The target is bacterial 3-dehydroquinate dehydratase.

Target sequence: MTKTVFVLNGPNLNLLGKREPGIYGVATLDDIEASCKREAGQLELQIDFRQSNHEGDLVSWIQEAGEKNAYVLINPAAYSHTSVAIHDAIRSARVTVVEVHLSNIHAREAFRHHSHVSAVAKGVICGFGAEGYLLGLRALAAIAKEEENNGQSIKGA

Starting minibinder: GRRIRRLTAAEAVAELRRIAARYNARILFEIYDERGYLRALFVRFNEPDPAIGRVILTPRDDGTLVVDLIYGERVFRAEFRGRRAILEER

Predicted complex (target, then binder):
Amino acid sequence: MTKTVFVLNGPNLNLLGKREPGIYGVATLDDIEASCKREAGQLELQIDFRQSNHEGDLVSWIQEAGEKNAYVLINPAAYSHTSVAIHDAIRSARVTVVEVHLSNIHAREAFRHHSHVSAVAKGVICGFGAEGYLLGLRALAAIAKEEENNGQSIKGA
Amino acid sequence: GRRIRRLTAAEAVAELRRIAARYNARILFEIYDERGYLRALFVRFNEPDPAIGRVILTPRDDGTLVVDLIYGERVFRAEFRGRRAILEER
Repeated sequence: MTKTVFVLNGPNLNLLGKREPGIYGVATLDDIEASCKREAGQLELQIDFRQSNHEGDLVSWIQEAGEKNAYVLINPAAYSHTSVAIHDAIRSARVTVVEVHLSNIHAREAFRHHSHVSAVAKGVICGFGAEGYLLGLRALAAIAKEEENNGQSIKGA
Repeated sequence: GRRIRRLTAAEAVAELRRIAARYNARILFEIYDERGYLRALFVRFNEPDPAIGRVILTPRDDGTLVVDLIYGERVFRAEFRGRRAILEER
């Protein structure tokens, strides 16, 4: 019936809002999950929300999303800048991905200038805090809707 | 060189739409705040390989919204602030 989105969260995001919440102005990851589920209900999406500090878990979850014909909204955290493995998983699974980052002006170190994930994502949303996840879900819902409207013979072409 | 154009925000959105159409893409949504200022804009490229075409959205602390449309080696950056915008091919 409805399109599933795996919302995948990389390292350290389990600590959001537990340290210096006034500095980051960011809700906890549980708050983000609740907001994503509410938005998904309005968008007619199903959400599978996961977090891991382990690169391999994210790789395997991307493969699983591909096998289930799900989309991916991913905040790879630090792995954006280092993980060829996540890049290759997205490309090999041919999964539709939108990348999100919470980052603010304070996360602008030189080593964050390149993202391996952005090269294989349909779009990147960064700097919106928690709202970035909701924008990502809206983008994926719109893509799903277009595929539903166009897609009865298009996939076979 | 680089080409920089100073536009109204509405003219810049129209130009982004024309650039998107040139590269077989389309604007999926535009979100405006209560003042009518552009807050987010997302583009879908029909090209199946996302390494070829994608959009990047970045707000800045000063209230500027940056939208980058990337197609191959071509980068089109629009910076929106209030009802004004700067559009640059980088």

Every structure and binding outcome described here is a computational prediction, not a measurement.

## Glu47Lys

Swapping Glu47 for lysine in a binder loop makes the modelled interface deteriorate sharply. Glu47 hydrogen-bonds through its backbone to target Lys122, whereas the variant has no reliable bound position. Lysine offers the same backbone, so the trouble may be its positive charge near Lys122. The starting design remains the parent, the design on which the next swap is made.

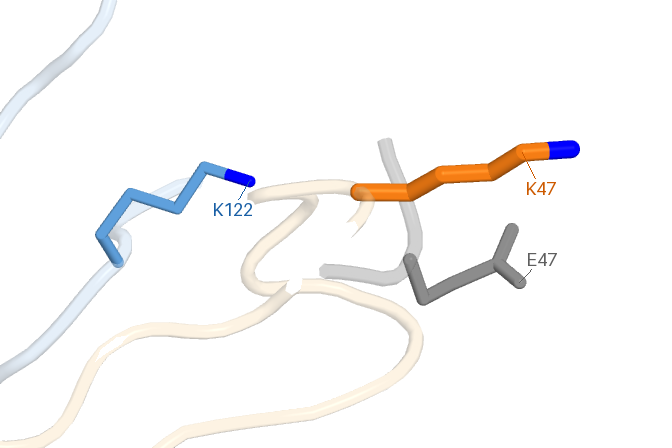
Glu47Lys overlaid on the parent's pose, with the old side chain gray, the new one orange and target Lys122 blue. Dashes in these pictures mark polar contacts in a single prediction; only those that persist from model to model count as bonds in the text.

## Phe76Tyr

With Phe76Tyr, in the binder's sixth strand, the modelled interface improves. The swap adds a hydroxyl to the ring, but neither residue touches the target consistently, so the contacts do not explain the gain. This variant becomes the parent.

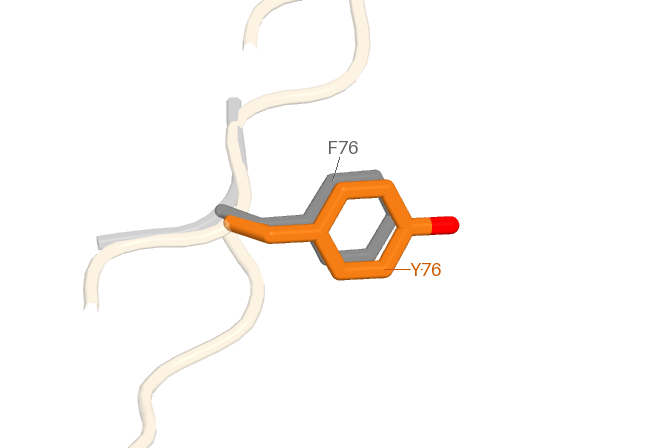
Phe76Tyr, with no target residue near enough to draw.

## Leu57Lys

Leu57Lys, in the binder's fourth strand, is expected to hurt badly. Leu57 forms backbone hydrogen bonds with target Val124 and Cys126, pairing strand with strand, while its side chain rests against target Ile125 and Phe128. The variant finds no convincing pose, probably because burying a charge on this hydrophobic patch is costly.

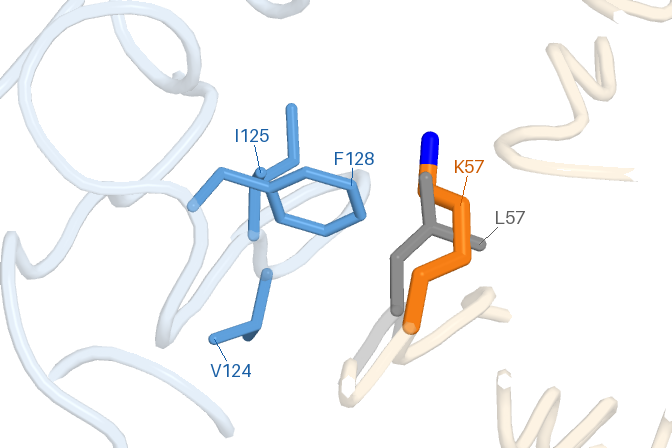
Leu57Lys overlaid on the parent's pose, beside target Val124, Ile125 and Phe128.

## Asp49Tyr

The modelled interface deteriorates greatly with the binder loop swap Asp49Tyr. Aspartate forms a salt bridge with Arg91 on a target helix. Tyrosine gives this up and lies against target Arg94, while neighbouring binder Pro50 loses its packing against target Val120, Ala121 and Lys122. The salt bridge may therefore help seat the loop.

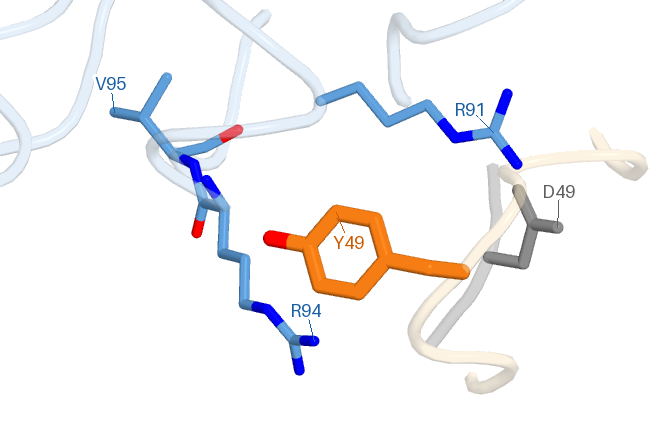
Asp49Tyr with target Arg91, Arg94 and Val95.

## Leu57Tyr

An aromatic swap in the fourth strand, Leu57Tyr, is expected to hurt severely. Leucine's fit against target Ile125 and Phe128 gives way to a complex that cannot be modelled with confidence. Taken with the lysine result, this suggests a site suited to a nonpolar side chain of moderate size.

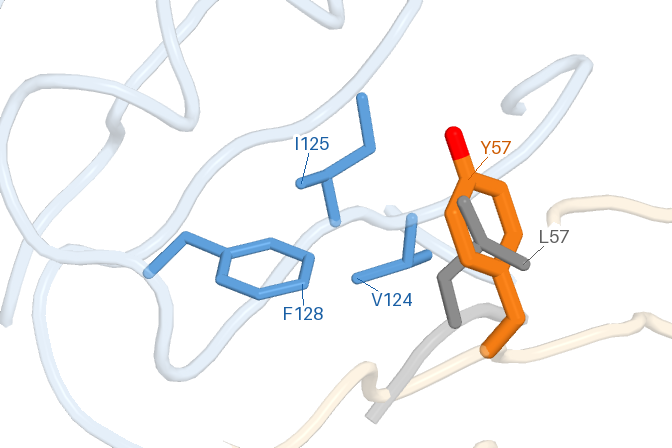
Leu57Tyr with target Val124, Ile125 and Phe128.

## Thr58Gly

Removing the next side chain along the strand, with Thr58Gly, makes the modelled interface much worse. Thr58 sits against target Asn104 and Cys126, and without it the binder's placement is uncertain. Glycine offers little packing, and its flexibility may also loosen the pairing strand.

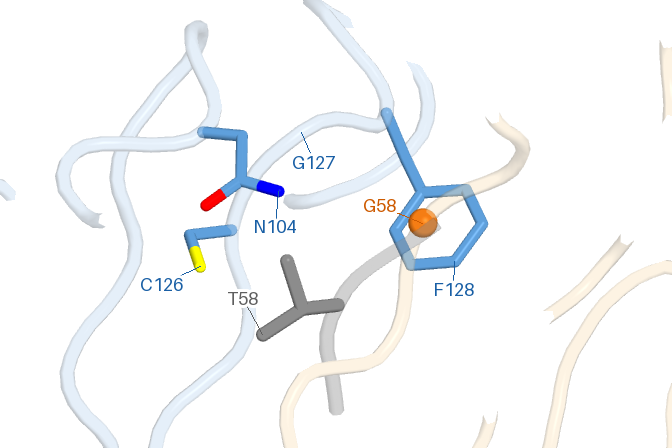
Thr58Gly near target Asn104, Cys126, Gly127 and Phe128.

## Asp49Ser

Asp49Ser, in the binder loop, is expected to hurt greatly. Serine cannot replace the salt bridge to target Arg91, and no dependable pose emerges. Since small and large neutral residues both fare poorly here, the negative charge is probably what matters.

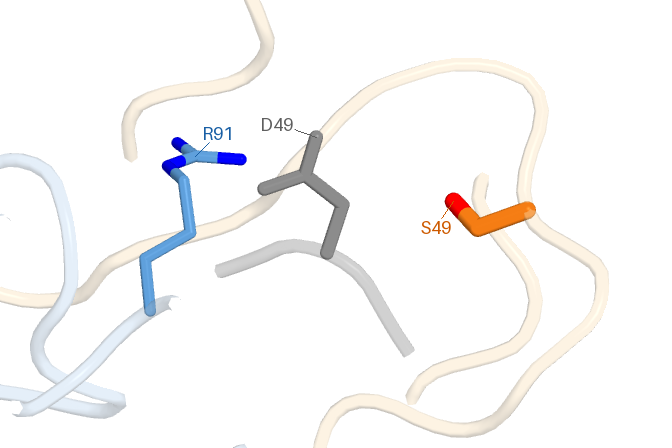
Asp49Ser overlaid on the parent's pose, beside target Arg91.

## Phe42Val

With Phe42Val, in the binder's third strand, the modelled interface deteriorates steeply. The phenyl ring spans Gly123 and Ile125 on the target's strand and Ala139 on its helix. Valine is hydrophobic but likely too short to fill that space, and the variant does not dock convincingly.

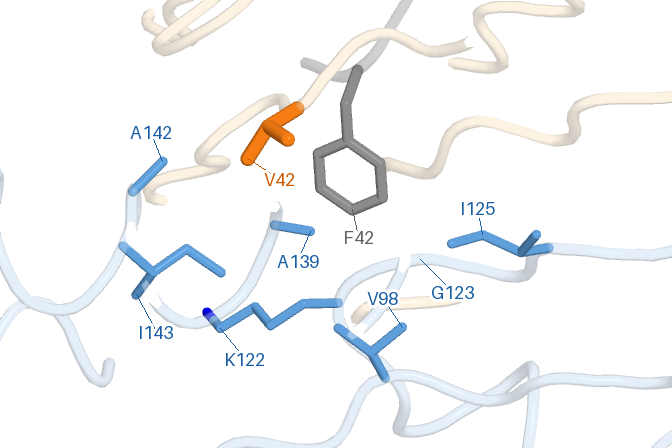
Phe42Val among target residues including Gly123, Ile125 and Ala139.

## Ile56Glu

A large deterioration in the modelled interface follows Ile56Glu, in the fourth strand. Isoleucine covers target Val124, while the variant has no trustworthy pose. Glutamate plausibly costs both this hydrophobic contact and the strand preference of a beta-branched residue.

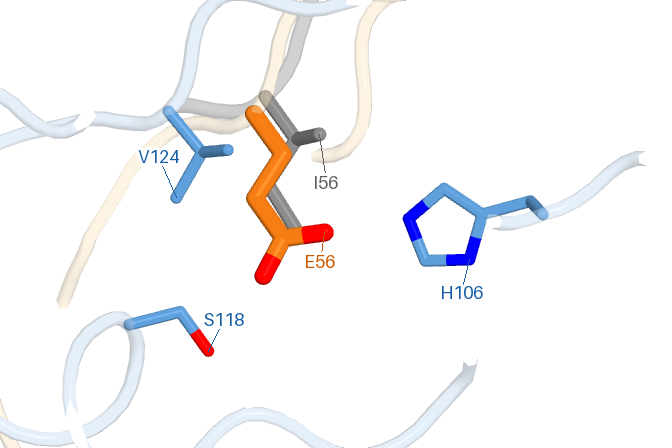
Ile56Glu with target His106, Ser118 and Val124.

## Phe42Met

Phe42Met, in the third strand, is expected to hurt substantially. The ring's contacts with target Gly123, Ile125 and Ala139 are replaced by no clear binding arrangement. Methionine is nonpolar and longer than valine, so the site seems to need the broad, rigid shape of the ring as well as its reach.

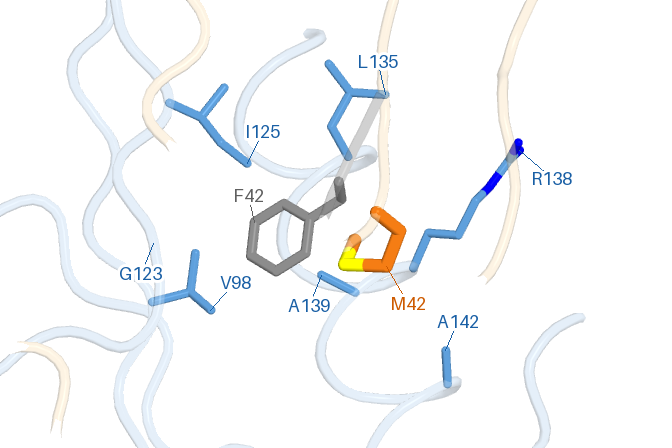
Phe42Met overlaid on the parent's pose, near target Gly123, Ile125, Leu135 and Ala139.

## Val55Tyr

The modelled interface becomes far worse with Val55Tyr, in the fourth strand. Val55 hydrogen-bonds backbone to backbone with target Val124, and the variant cannot be placed reliably. A bulky ring may keep the strands from approaching closely enough to pair.

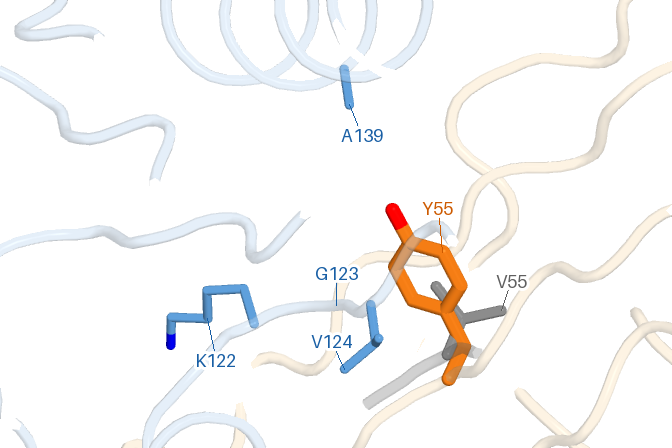
Val55Tyr with target Lys122, Gly123, Val124 and Ala139.

## Arg54Asn

Arg54Asn, earlier in the same strand, is expected to hurt considerably. Arginine donates a hydrogen bond to the backbone of target Ser118. Asparagine is also a donor but may not reach that far, and the binder's pose becomes doubtful.

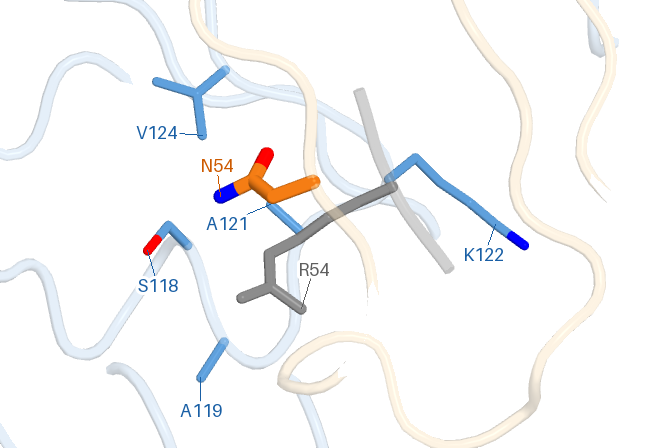
Arg54Asn near target Ser118, Ala119 and Val124.

## Arg54Leu

With Arg54Leu, the modelled interface again deteriorates sharply. Leucine's side chain cannot hydrogen-bond to target Ser118, and no credible complex results. Both swaps here point to a need for arginine's long, charged donor.

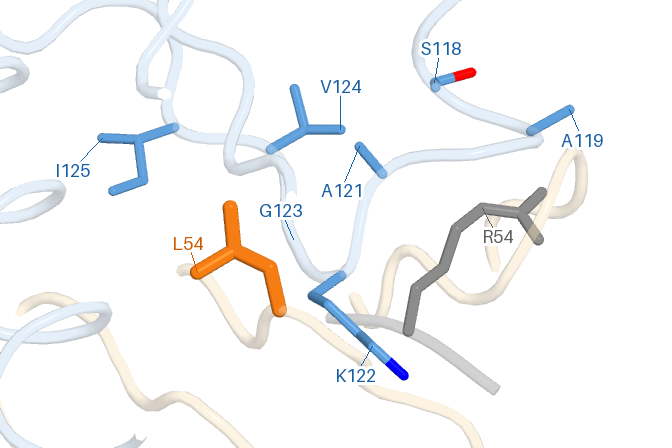
Arg54Leu overlaid on the parent's pose, near target Ser118, Ala119 and Val124.

## Asn46Tyr

Asn46Tyr, in the loop after the binder's third strand, is expected to help greatly. Asparagine has no lasting contact with the target. Tyrosine both lies against and hydrogen-bonds to Glu146 on a target helix, which apparently outweighs the loss of contact between binder Pro50 and target Ala121. A ring tipped with a hydroxyl suits glutamate, which has a nonpolar stem and a hydrogen-bond-accepting end. The parent now carries Phe76Tyr and Asn46Tyr.

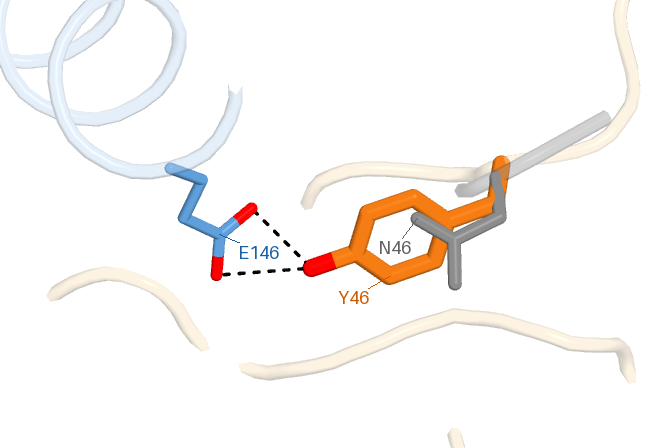
Asn46Tyr with target Glu146.

## Pro59Leu

The modelled interface improves with Pro59Leu, in the fourth strand. Proline rests against target Gly127 and Phe128. Leucine keeps the Phe128 contact and adds a backbone hydrogen bond with target Cys126. Proline has no backbone NH, so supplying one likely extends the strand pairing. Elsewhere, binder Phe29 gains contact with target Leu135 and binder Pro50 regains target Ala121, while binder Leu57 loses its packing against target Ile125. This swap joins the parent.

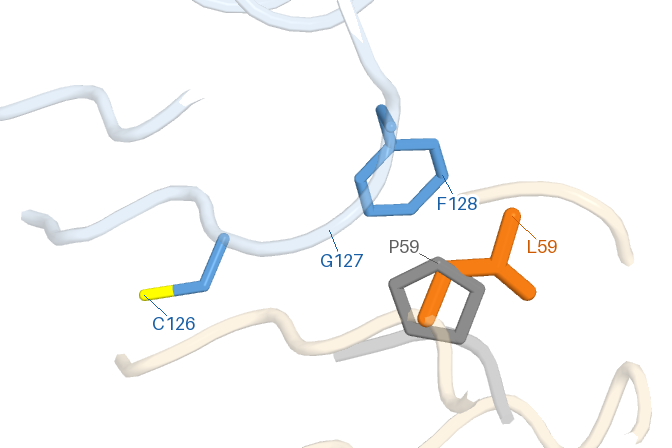
Pro59Leu with target Cys126, Gly127 and Phe128.

## Pro50Phe

The binder loop swap Pro50Phe leaves the modelled interface about as good as before. Proline touches target Val120, Ala121 and Lys122, whereas phenylalanine touches target Arg91 and Val120. Backbone hydrogen bonds from binder Glu47 to target Lys122 and from binder Ala51 to target Ala119 disappear, as does binder Leu28's contact with target Ile143. The larger ring perhaps offsets these losses, but the swap is not kept.

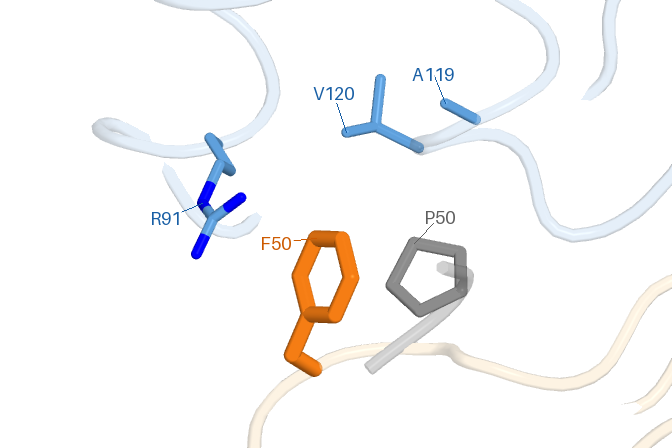
Pro50Phe with the parent overlaid on the variant's pose, beside target Arg91, Ala119 and Val120.

## Leu65Met

Leu65Met, in the binder's fifth strand, is expected to make little difference. Both residues only graze target Phe128, so exchanging similar nonpolar side chains presumably changes little. The parent keeps leucine.

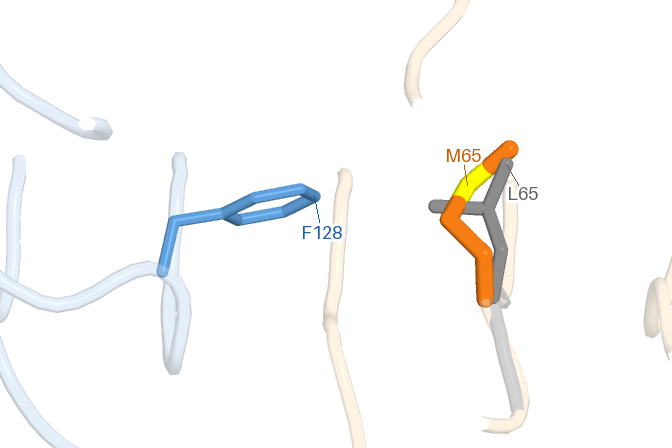
Leu65Met with target Phe128.

## Phe42Arg

With Phe42Arg, in the third strand, the modelled interface deteriorates severely. Arginine would bring a charge to the nonpolar surface of target Gly123, Ile125 and Ala139, and the binder has no well-defined position. As with valine and methionine, losing the phenyl ring may be damaging in itself. The parent is unchanged.

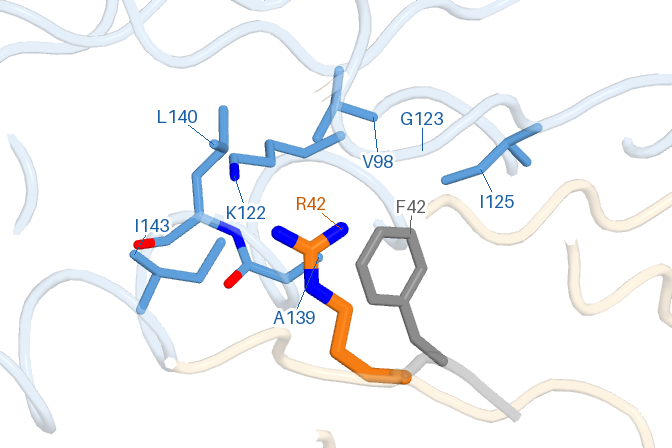
Phe42Arg overlaid on the parent's pose, among target residues including Gly123, Ile125 and Ala139.

## The final design

The best design combines Asn46Tyr, Pro59Leu and Phe76Tyr. Its interface is confidently predicted and much improved over that of the starting model.

Final sequence: GRRIRRLTAAEAVAELRRIAARYNARILFEIYDERGYLRALFVRFYEPDPAIGRVILTLRDDGTLVVDLIYGERVYRAEFRGRRAILEER

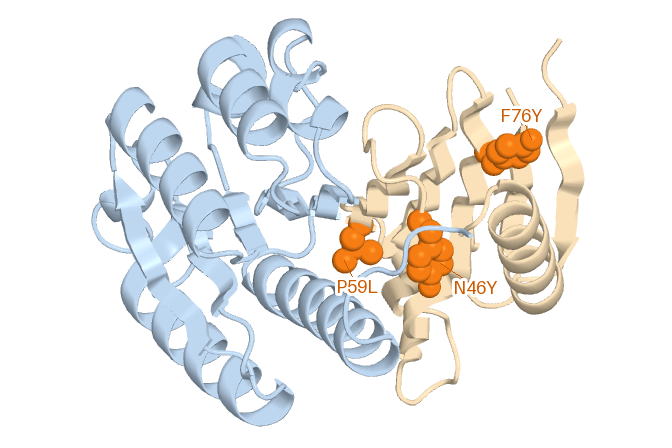
The final complex, with the target pale blue, the binder pale orange and the side chains from Asn46Tyr, Pro59Leu and Phe76Tyr as orange spheres.

## What this target wants

The predictions favor a binder strand that pairs with the target backbone at Val124 and Cys126. Along that binder strand, they favor a long donor at Arg54, beta-branched residues at Val55, Ile56 and Thr58, and leucines at positions 57 and 59 against target Phe128, with a backbone NH available at 59. Beside it, binder Phe42 supplies an aromatic ring between the target's strand and helix.

Around this core, the models favor matched polar partners: an acid at binder position 49 for target Arg91, and a tyrosine at 46 for target Glu146. Binder Arg26, Arg39 and Arg44 form salt bridges with target glutamates, and binder Leu28 and Phe29 lie along the helical surface, though no variant tests these positions.

The predictions argue against charges at binder positions 42, 56 and 57, smaller or more flexible replacements for Phe42, tyrosine at 55 or 57, and glycine at 58. They also disfavor shortening Arg54, neutralizing Asp49, or placing lysine at 47 beside target Lys122.